Editing a Minibinder Against a Globin Domain

The target is a globin domain-containing protein from Eleutherozoa.

Target sequence: MGCSSSTADVKRGGYSNGKLPEPSAPPPPDPRLPLTARQKFSLEKSWKAVQRNMEEVGMNTLLRLFKEDPSIQDLFPSFKGQTEHQLRNDMGFENQAVMILNIFDEVVEQLNNLDAAISLLTKTGKKHSMIDPDMMMKFEKPFLETVKETLEDRYNEKIEAIYITFTKFVLDHVITGMKGT

Starting binder sequence: DDEDEIRALFGDLFFNLDFLDDDGDDEAEERARRRLIRFRRHRSEAEIDAWLANQRRLYERFERLLRRAQ

A model of the two together, with the target as the first chain:
Amino acid sequence: MGCSSSTADVKRGGYSNGKLPEPSAPPPPDPRLPLTARQKFSLEKSWKAVQRNMEEVGMNTLLRLFKEDPSIQDLFPSFKGQTEHQLRNDMGFENQAVMILNIFDEVVEQLNNLDAAISLLTKTGKKHSMIDPDMMMKFEKPFLETVKETLEDRYNEKIEAIYITFTKFVLDHVITGMKGT
Amino acid sequence: DDEDEIRALFGDLFFNLDFLDDDGDDEAEERARRRLIRFRRHRSEAEIDAWLANQRRLYERFERLLRRAQ
């Protein structure tokens, strides 16, 4: 007899173990960086493996870049004419290898603040306006190949898609800054 | 020639311009220093500091040459 209506208030108060309503569907990803919250978390987690190997990731990225386009090595007077073996033992190359990943590391810290991330990237781009933007895009392939190597068993099609999206976001906004828009 | 030197200095400074040209961000170089120390465990802080000081010197030269070329 009608007890569910009469006891609804008591049951509301008596539900001290109360279940919160299920959260509404998450909002669609920001089109500027179309990664879901779960994909951003996967990027952040996998990026820790990159951070643990930052010098090696940076060195291998640059060495792959120089192998793909040797004229890029000539842009760096302190690296010009050096072999891979010489570079891997050169303190300046070791330091630059860490610094080449600095912008990526800062953007990972700002995945939930894209206005700040884009501002940072366009500022970086403005500082590199002396160089051909096409050279900047040549970084993409060697970087992605090095990440694949570094992540080993963690690397799969889902991680690959995340890193392609992330790398394109970084390089596209750097290039936008280089062009002065 | 100044143009060749500007290009060479740009190459040597390439990945460090973000913190060397800090545009009033007094903490940018210290953040870069902490990253180097964190990730370059095989080098002493003194070696890192000497390298950063030289990068700053090269940047100051680079800036002077750019002003002269304008």
């Amino acid at each position: 007899m009608g007890c569910s209506s009469s006891t609804a208030d008591v049951k509301r108060g008596g539900y001290s173990n109360g279940k919160l309503p299920e959260p509404s569907a998450p909002p669609p990803p920001d089109p500027r960086l179309p990664l879901t919250a779960r994909q951003k978390f996967s990027l952040e987690k996998s990026w820790k493996a990159v951070q643990r190997n930052m010098e090696e990731v940076g060195m291998n990225t640059l060495l792959r870049l120089f192998k793909e386009d040797p004229s890029i090595q000539d842009l760096f007077p302190s690296f010009k004419g050096q072999t891979e073996h010489q570079l891997r033992n050169d303190m300046g190359f070791e330091n630059q290898a860490v610094m080449i990943l600095n912008i990526f590391d800062e953007v990972v810290e700002q995945l939930n603040n894209l206005d700040a991330a884009i501002s940072l990237l366009t500022k970086t781009g403005k500082k590199h306006s002396m160089i051909d933007p096409d050279m900047m895009m040549k970084f993409e392939k060697p970087f992605l190949e090095t990440v694949k190597e570094t992540l080993e068993d963690r690397y799969n099609e889902k991680i690959e898609a995340i890193y392609i999206t992330f790398t394109k976001f970084v390089l596209d906004h750097v290039i936008t800054g280089m062009k002065g828009t | 020639d100044d143009e060749d030197e500007i290009r060479a200095l740009f190459g040597d400074l390439f990945f460090n311009l973000d913190f060397l040209d800090d545009d009033g961000d007094d903490e940018a170089e210290e953040r870069a220093r902490r990253r180097l120390i964190r990730f370059r465990r095989h080098r002493s802080e003194a070696e890192i500091d000497a390298w950063l000081a030289n990068q700053r010197r090269l940047y100051e030269r680079f800036e002077r040459l750019l002003r002269r070329a304008q």

All structures and binding outcomes here are computed, not measured.

The first mutant has glutamate in place of the binder's Arg64, a fourth-helix residue with no lasting target contact. The change is predicted to be neutral for binding. Glutamate stays clear of the target too, which probably explains why reversing the charge matters so little. The starting design remains the parent, the best design so far.

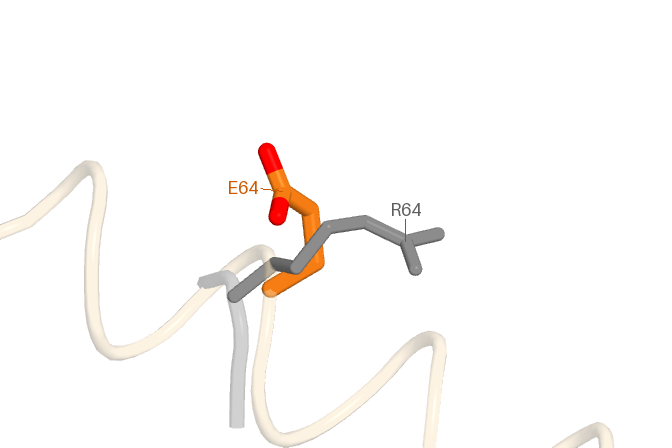
Glutamate in place of Arg64, with the old side chain gray and the new one orange; target residues, blue in these views, are too distant to appear. Here and below, any dashes link polar atoms that lie close in one sampled model; the text follows the consensus of the predictions, so the two can differ.

The next mutant has leucine in place of Phe19, which rests on target Met99 from the second helix, and tyrosine in place of Arg43, a loop residue that touches target Met91 and forms a salt bridge with Glu94. Predicted binding strength shrinks, and the parent stays. Leu19 still meets Met99, while Tyr43 keeps both partners but trades the salt bridge for a hydrogen bond. Either the smaller leucine or the lost charge could be responsible.

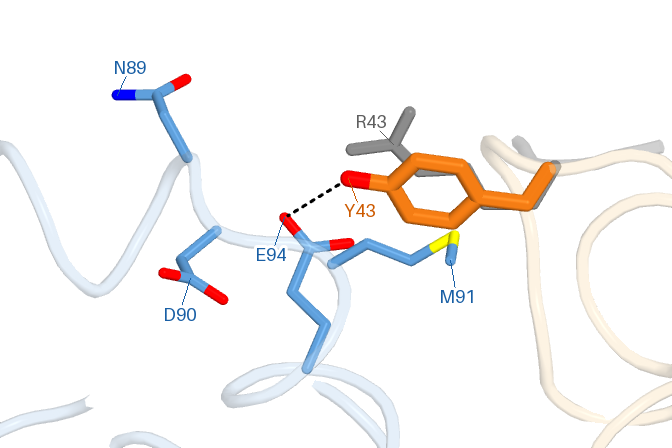
Tyrosine in place of Arg43, beside target Met91 and Glu94.

Aspartate in place of Phe14 is paired with alanine in place of Phe15. From a loop, Phe14 contacts target Phe76, His128, Ile131 and Met135; from the second helix, Phe15 contacts target Leu62, Phe76, Gln96, Met99 and Ile100. The pair is predicted to be severely detrimental and is dropped. No reliable bound arrangement emerges. Removing two rings from a largely hydrophobic pocket, and introducing a charge there, probably costs the binder its anchor.

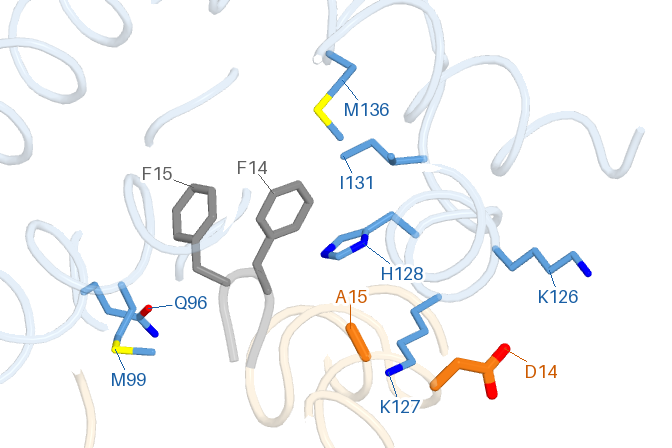
Aspartate and alanine in place of Phe14 and Phe15, laid onto the parent's pose near target Gln96, Met99, His128 and Ile131.

Asparagine in place of Phe14 comes with leucine in place of Asp18, a second-helix residue that hydrogen-bonds to target Thr124 and, through its backbone, Lys127. The computed verdict is essentially unchanged binding, so the parent stays. Asn14 keeps only the contact with Phe76 and a backbone hydrogen bond to His128, but Leu18 lies against target Ile103, Leu120, Lys123 and Thr124. This new nonpolar contact may offset the missing ring.

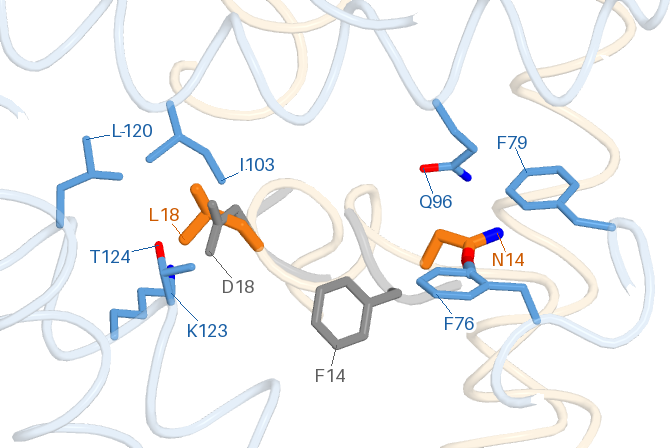
Asparagine and leucine in place of Phe14 and Asp18, near target Phe76, Ile103, Leu120, Lys123 and Thr124.

Glycine in place of Ala32 removes a third-helix methyl group that only grazes target Met99. The edit leaves an equally good binder in the prediction and is not adopted. Gly32 just brushes target Met99 and Asn102, suggesting that the methyl contributes little.

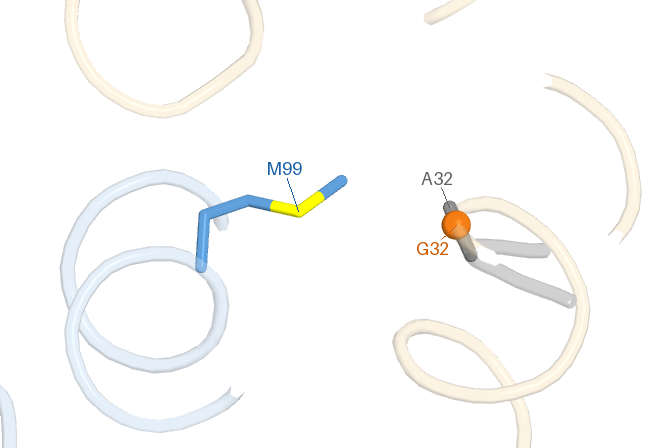
Glycine in place of Ala32, beside target Met99.

Another mutant has proline in place of both Asp18, the partner of target Thr124 and Lys127, and Arg40. This loop arginine forms salt bridges with target Glu55 and Glu94, hydrogen-bonds to Asn95 and touches Val98. With both prolines included, the binder is expected to underperform the parent, which is retained. Pro18 touches Thr124 without hydrogen bonding, and Pro40 loses steady contact altogether. Proline also restricts the backbone and lacks an amide hydrogen, so either edit could be costly.

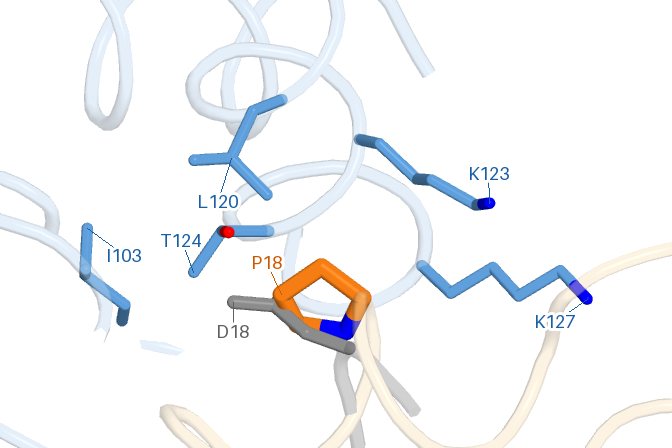
Proline in place of Asp18, near target Thr124 and Lys127.

Lysine in place of Arg40 keeps a positive charge facing target Glu55 and Glu94. The change is modelled as neutral and is not carried forward. Lysine reproduces both salt bridges and the hydrogen bond to Asn95, so it appears to do the same job.

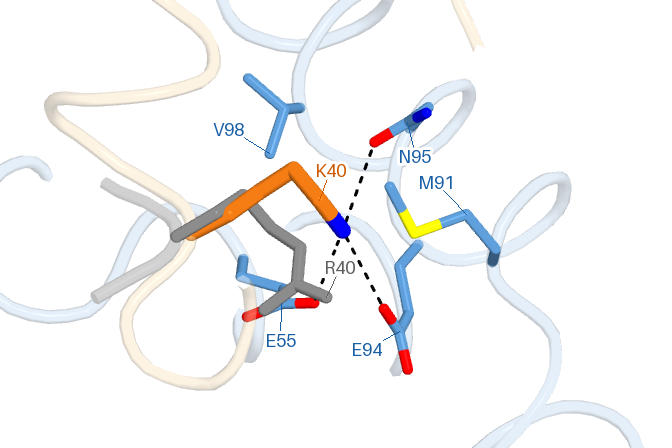
Lysine in place of Arg40, among target Glu55, Glu94, Asn95 and Val98.

Valine in place of Phe10 shortens a first-helix side chain lying against target His128, Met130 and Ile131. Predicted binding strength persists, and the parent stays. Valine loses His128 but still reaches the other two, so a modest hydrophobic group seems sufficient here.

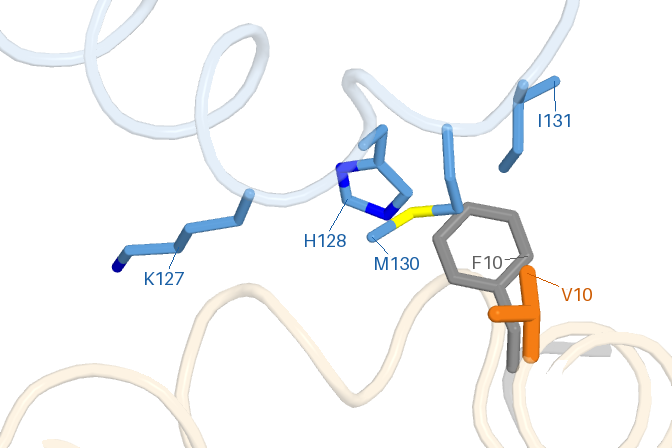
Valine in place of Phe10, near target His128, Met130 and Ile131.

Tryptophan in place of Arg43 puts a ring at the position facing target Met91 and Glu94. Applied to this binder, the edit is predicted to be neutral, and it is set aside. Trp43 touches both residues and hydrogen-bonds to Glu94, much as tyrosine does. The salt bridge therefore looks dispensable, which casts suspicion on Leu19 in the earlier pair.

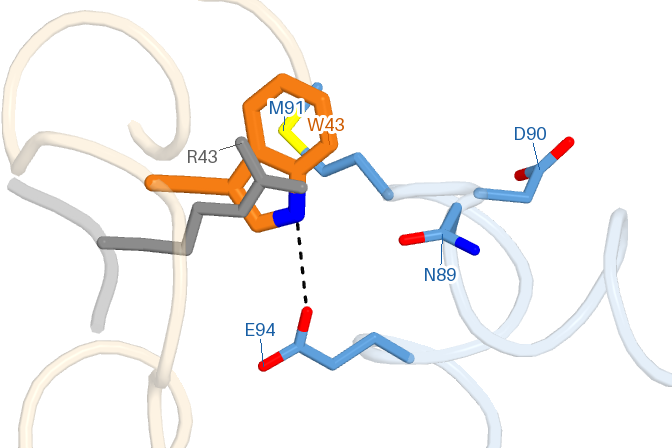
Tryptophan in place of Arg43, beside target Met91 and Glu94.

Aspartate in place of the pocket residue Phe14 now accompanies glycine in place of Leu17, which leans on target Lys127 and His128 from the second helix. The predicted verdict is greatly reduced binding, and the mutant is discarded. Again no dependable complex forms. Aspartate is common to both such cases, suggesting that the pocket resists a charge, although glycine also removes packing and may loosen the helix.

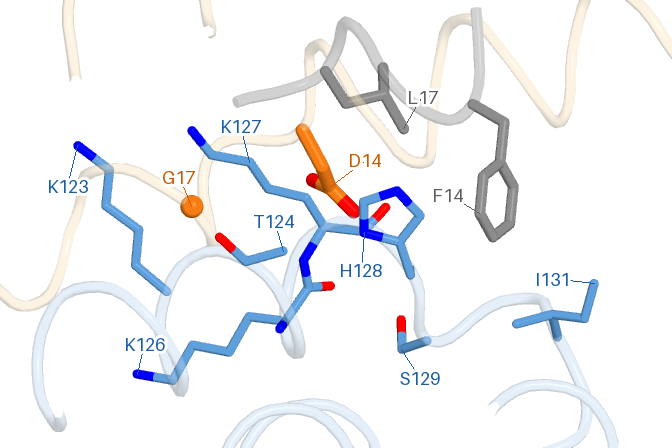
Aspartate and glycine in place of Phe14 and Leu17, laid onto the parent's pose near target Lys127, His128 and Ile131.

Two edits fall in the third helix: leucine in place of Ala32, which scarcely reaches target Met99, and tyrosine in place of Phe39, which contacts target Met54 and Val98. They leave a stronger predicted binder, which becomes the parent. Leu32 now sits against Met99, while Tyr39 keeps the old ring's partners. Fuller hydrophobic packing on the methionine is a plausible reason, but neither edit is tested alone.

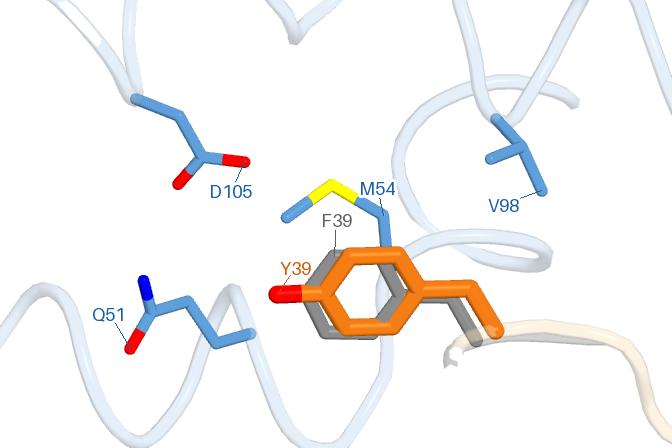
Tyrosine in place of Phe39, near target Met54, Val98 and Asp105.

Tyrosine in place of Leu13, a first-helix residue that grazes target Gln96, is combined with leucine in place of Phe19, which now touches target Met99 and Asn102. With these edits, the binder is expected to fall far below the parent, and both are dropped. Tyr13 merely skims target His128, and Leu19 loses Met99. Both mutants containing Leu19 fare worse, hinting that this position needs a ring, though the bulky Tyr13 may also disturb its neighbors.

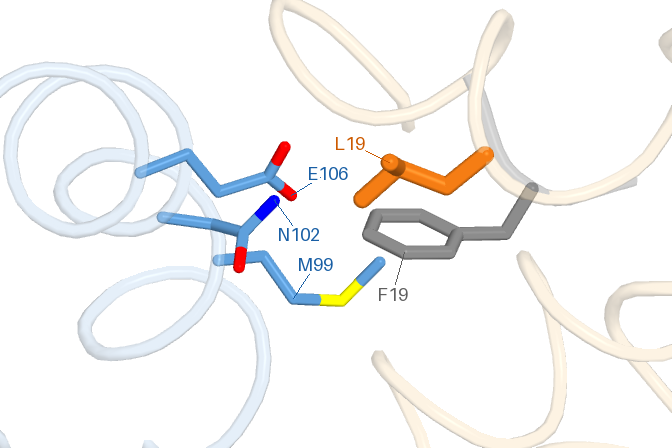
Leucine in place of Phe19, near target Met99, Asn102 and Glu106.

Threonine in place of Phe14 is the sole edit in the next mutant, removing the ring that meets target Phe76, His128 and Ile131. The change sharply hurts predicted binding and is rejected. Thr14 hydrogen-bonds to target Gln96 instead, and the binder's Phe15 shifts away from target Leu62 and Phe76. A small polar residue apparently cannot hold this pocket unaided; the tolerated asparagine keeps its backbone bond to His128 and has Leu18 alongside.

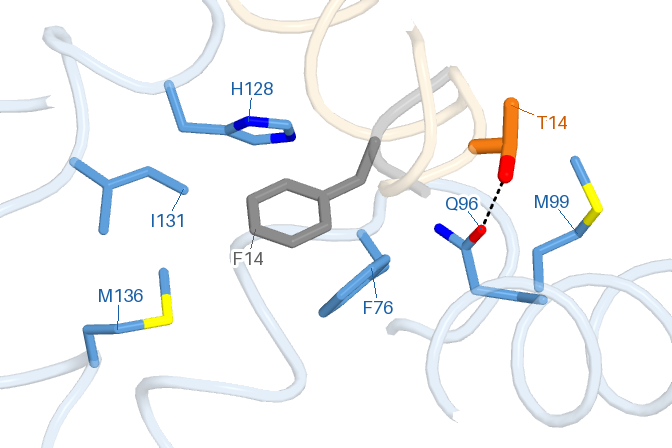
Threonine in place of Phe14, among target Phe76, Gln96, His128 and Ile131.

Threonine in place of Glu29 alters a third-helix position with no persistent target contact. Computed binding strength shrinks greatly, so the parent stays. Thr29 makes no steady contact either, and the binder's Arg35 loses its hold on target Val98. The contacts do not explain so large a loss, although threonine suits helices less well than glutamate.

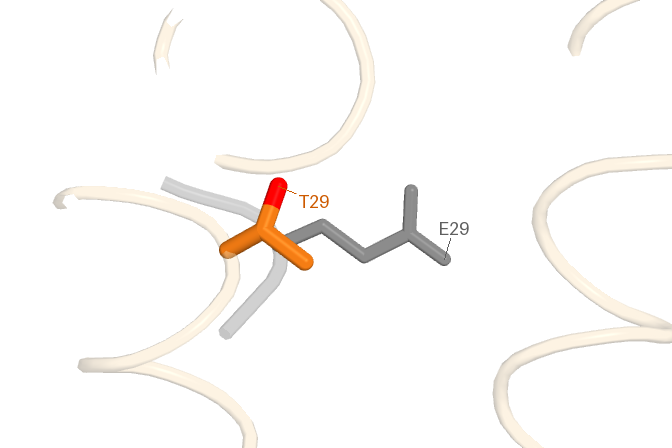
Threonine in place of Glu29, with no target residue near enough to be drawn.

Valine in place of Arg40 replaces a side chain that, in the current parent, no longer contacts the target steadily. The edit is predicted to be beneficial, and this mutant becomes the parent. Val40 nestles against target Glu94 and Val98, and the binder's His42 also reaches Glu94. A compact nonpolar group probably serves better than a flexible arginine that has lost its partners.

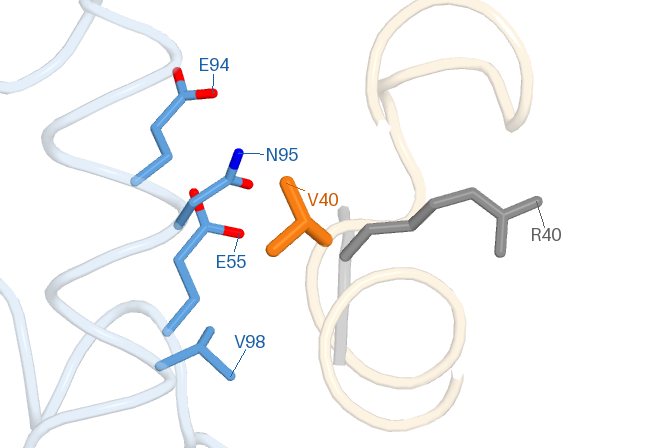
Valine in place of Arg40, beside target Glu94 and Val98.

In the fourth helix, arginine in place of Glu47 is paired with glutamate in place of Trp51. Both original residues touch target Met91, and the tryptophan also covers Gly92, Asn95 and Gln96. The modelled verdict is much reduced binding, and the pair is discarded. No trustworthy bound structure results. Losing the broad indole surface is the likelier cause, but the charge reversal may contribute.

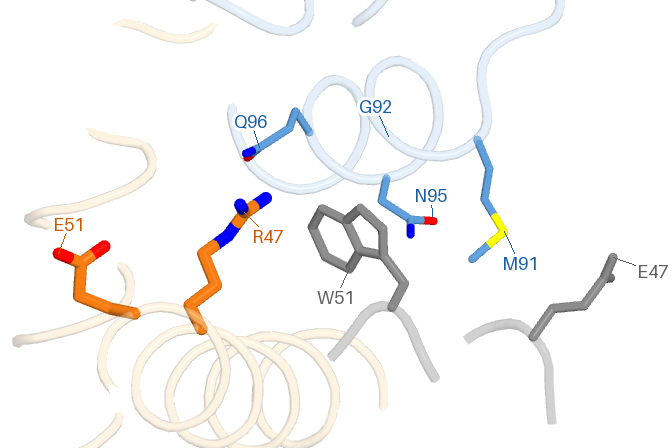
Arginine and glutamate in place of Glu47 and Trp51, laid onto the parent's pose near target Met91, Gly92, Asn95 and Gln96.

Tyrosine in place of Phe19 adds a hydroxyl to the ring lying on target Met99 and Asn102. The edit leaves a stronger predicted binder and is kept. Tyr19 still covers Met99 and now hydrogen-bonds to target Asn102 and Glu106. It seems to suit this boundary between nonpolar and polar surface by satisfying both.

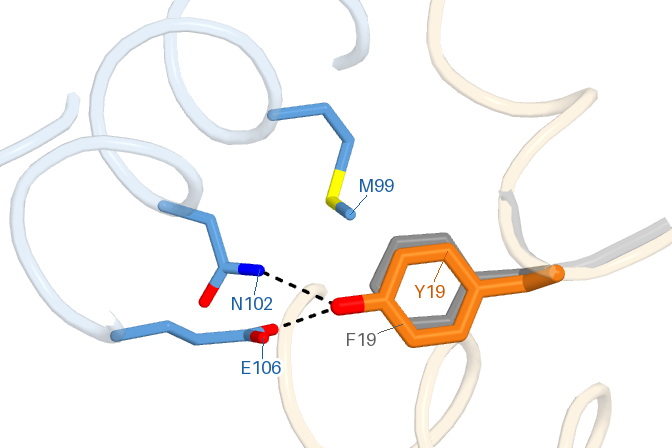
Tyrosine in place of Phe19, beside target Met99, Asn102 and Glu106.

The best design thus carries Tyr19, Leu32, Tyr39 and Val40. It is predicted to bind far better than the starting design, with a confidently modelled interface.

Final binder sequence: DDEDEIRALFGDLFFNLDYLDDDGDDEAEERLRRRLIRYVRHRSEAEIDAWLANQRRLYERFERLLRRAQ

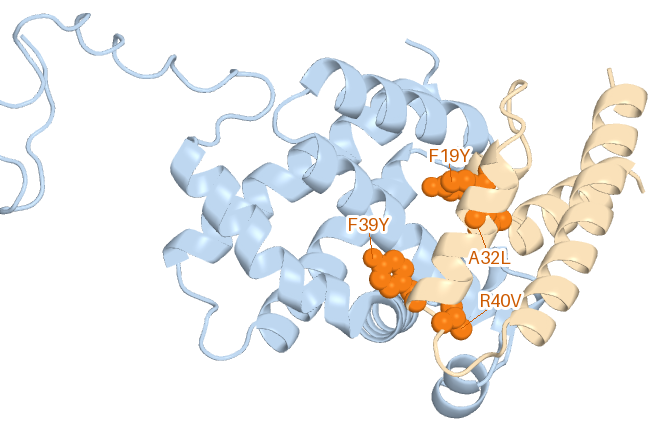
The final complex, with the target pale blue, the binder pale orange and the side chains that differ from the start as orange spheres.

Against this target, the predictions favor a hydrophobic center with polar contacts around it. Binder Phe14 and Phe15 occupy the pocket lined by target Phe76, Met99, Ile100, His128 and Ile131, and Trp51 covers target Met91 and Gly92. The stripe formed by target Met54, Val98 and Met99 suits nonpolar or aromatic groups at binder positions 32, 36, 39 and 40. Position 19 does best with tyrosine, which also reaches target Asn102 and Glu106, while binder positions 10, 43 and 64 tolerate the single edits tried.

The predictions disfavor aspartate or threonine at binder position 14 and threonine at 29, despite that position's lack of contacts. On the weaker evidence of paired edits, they also argue against leucine at 19, prolines at 18 and 40, and giving up the rings at 15 and 51.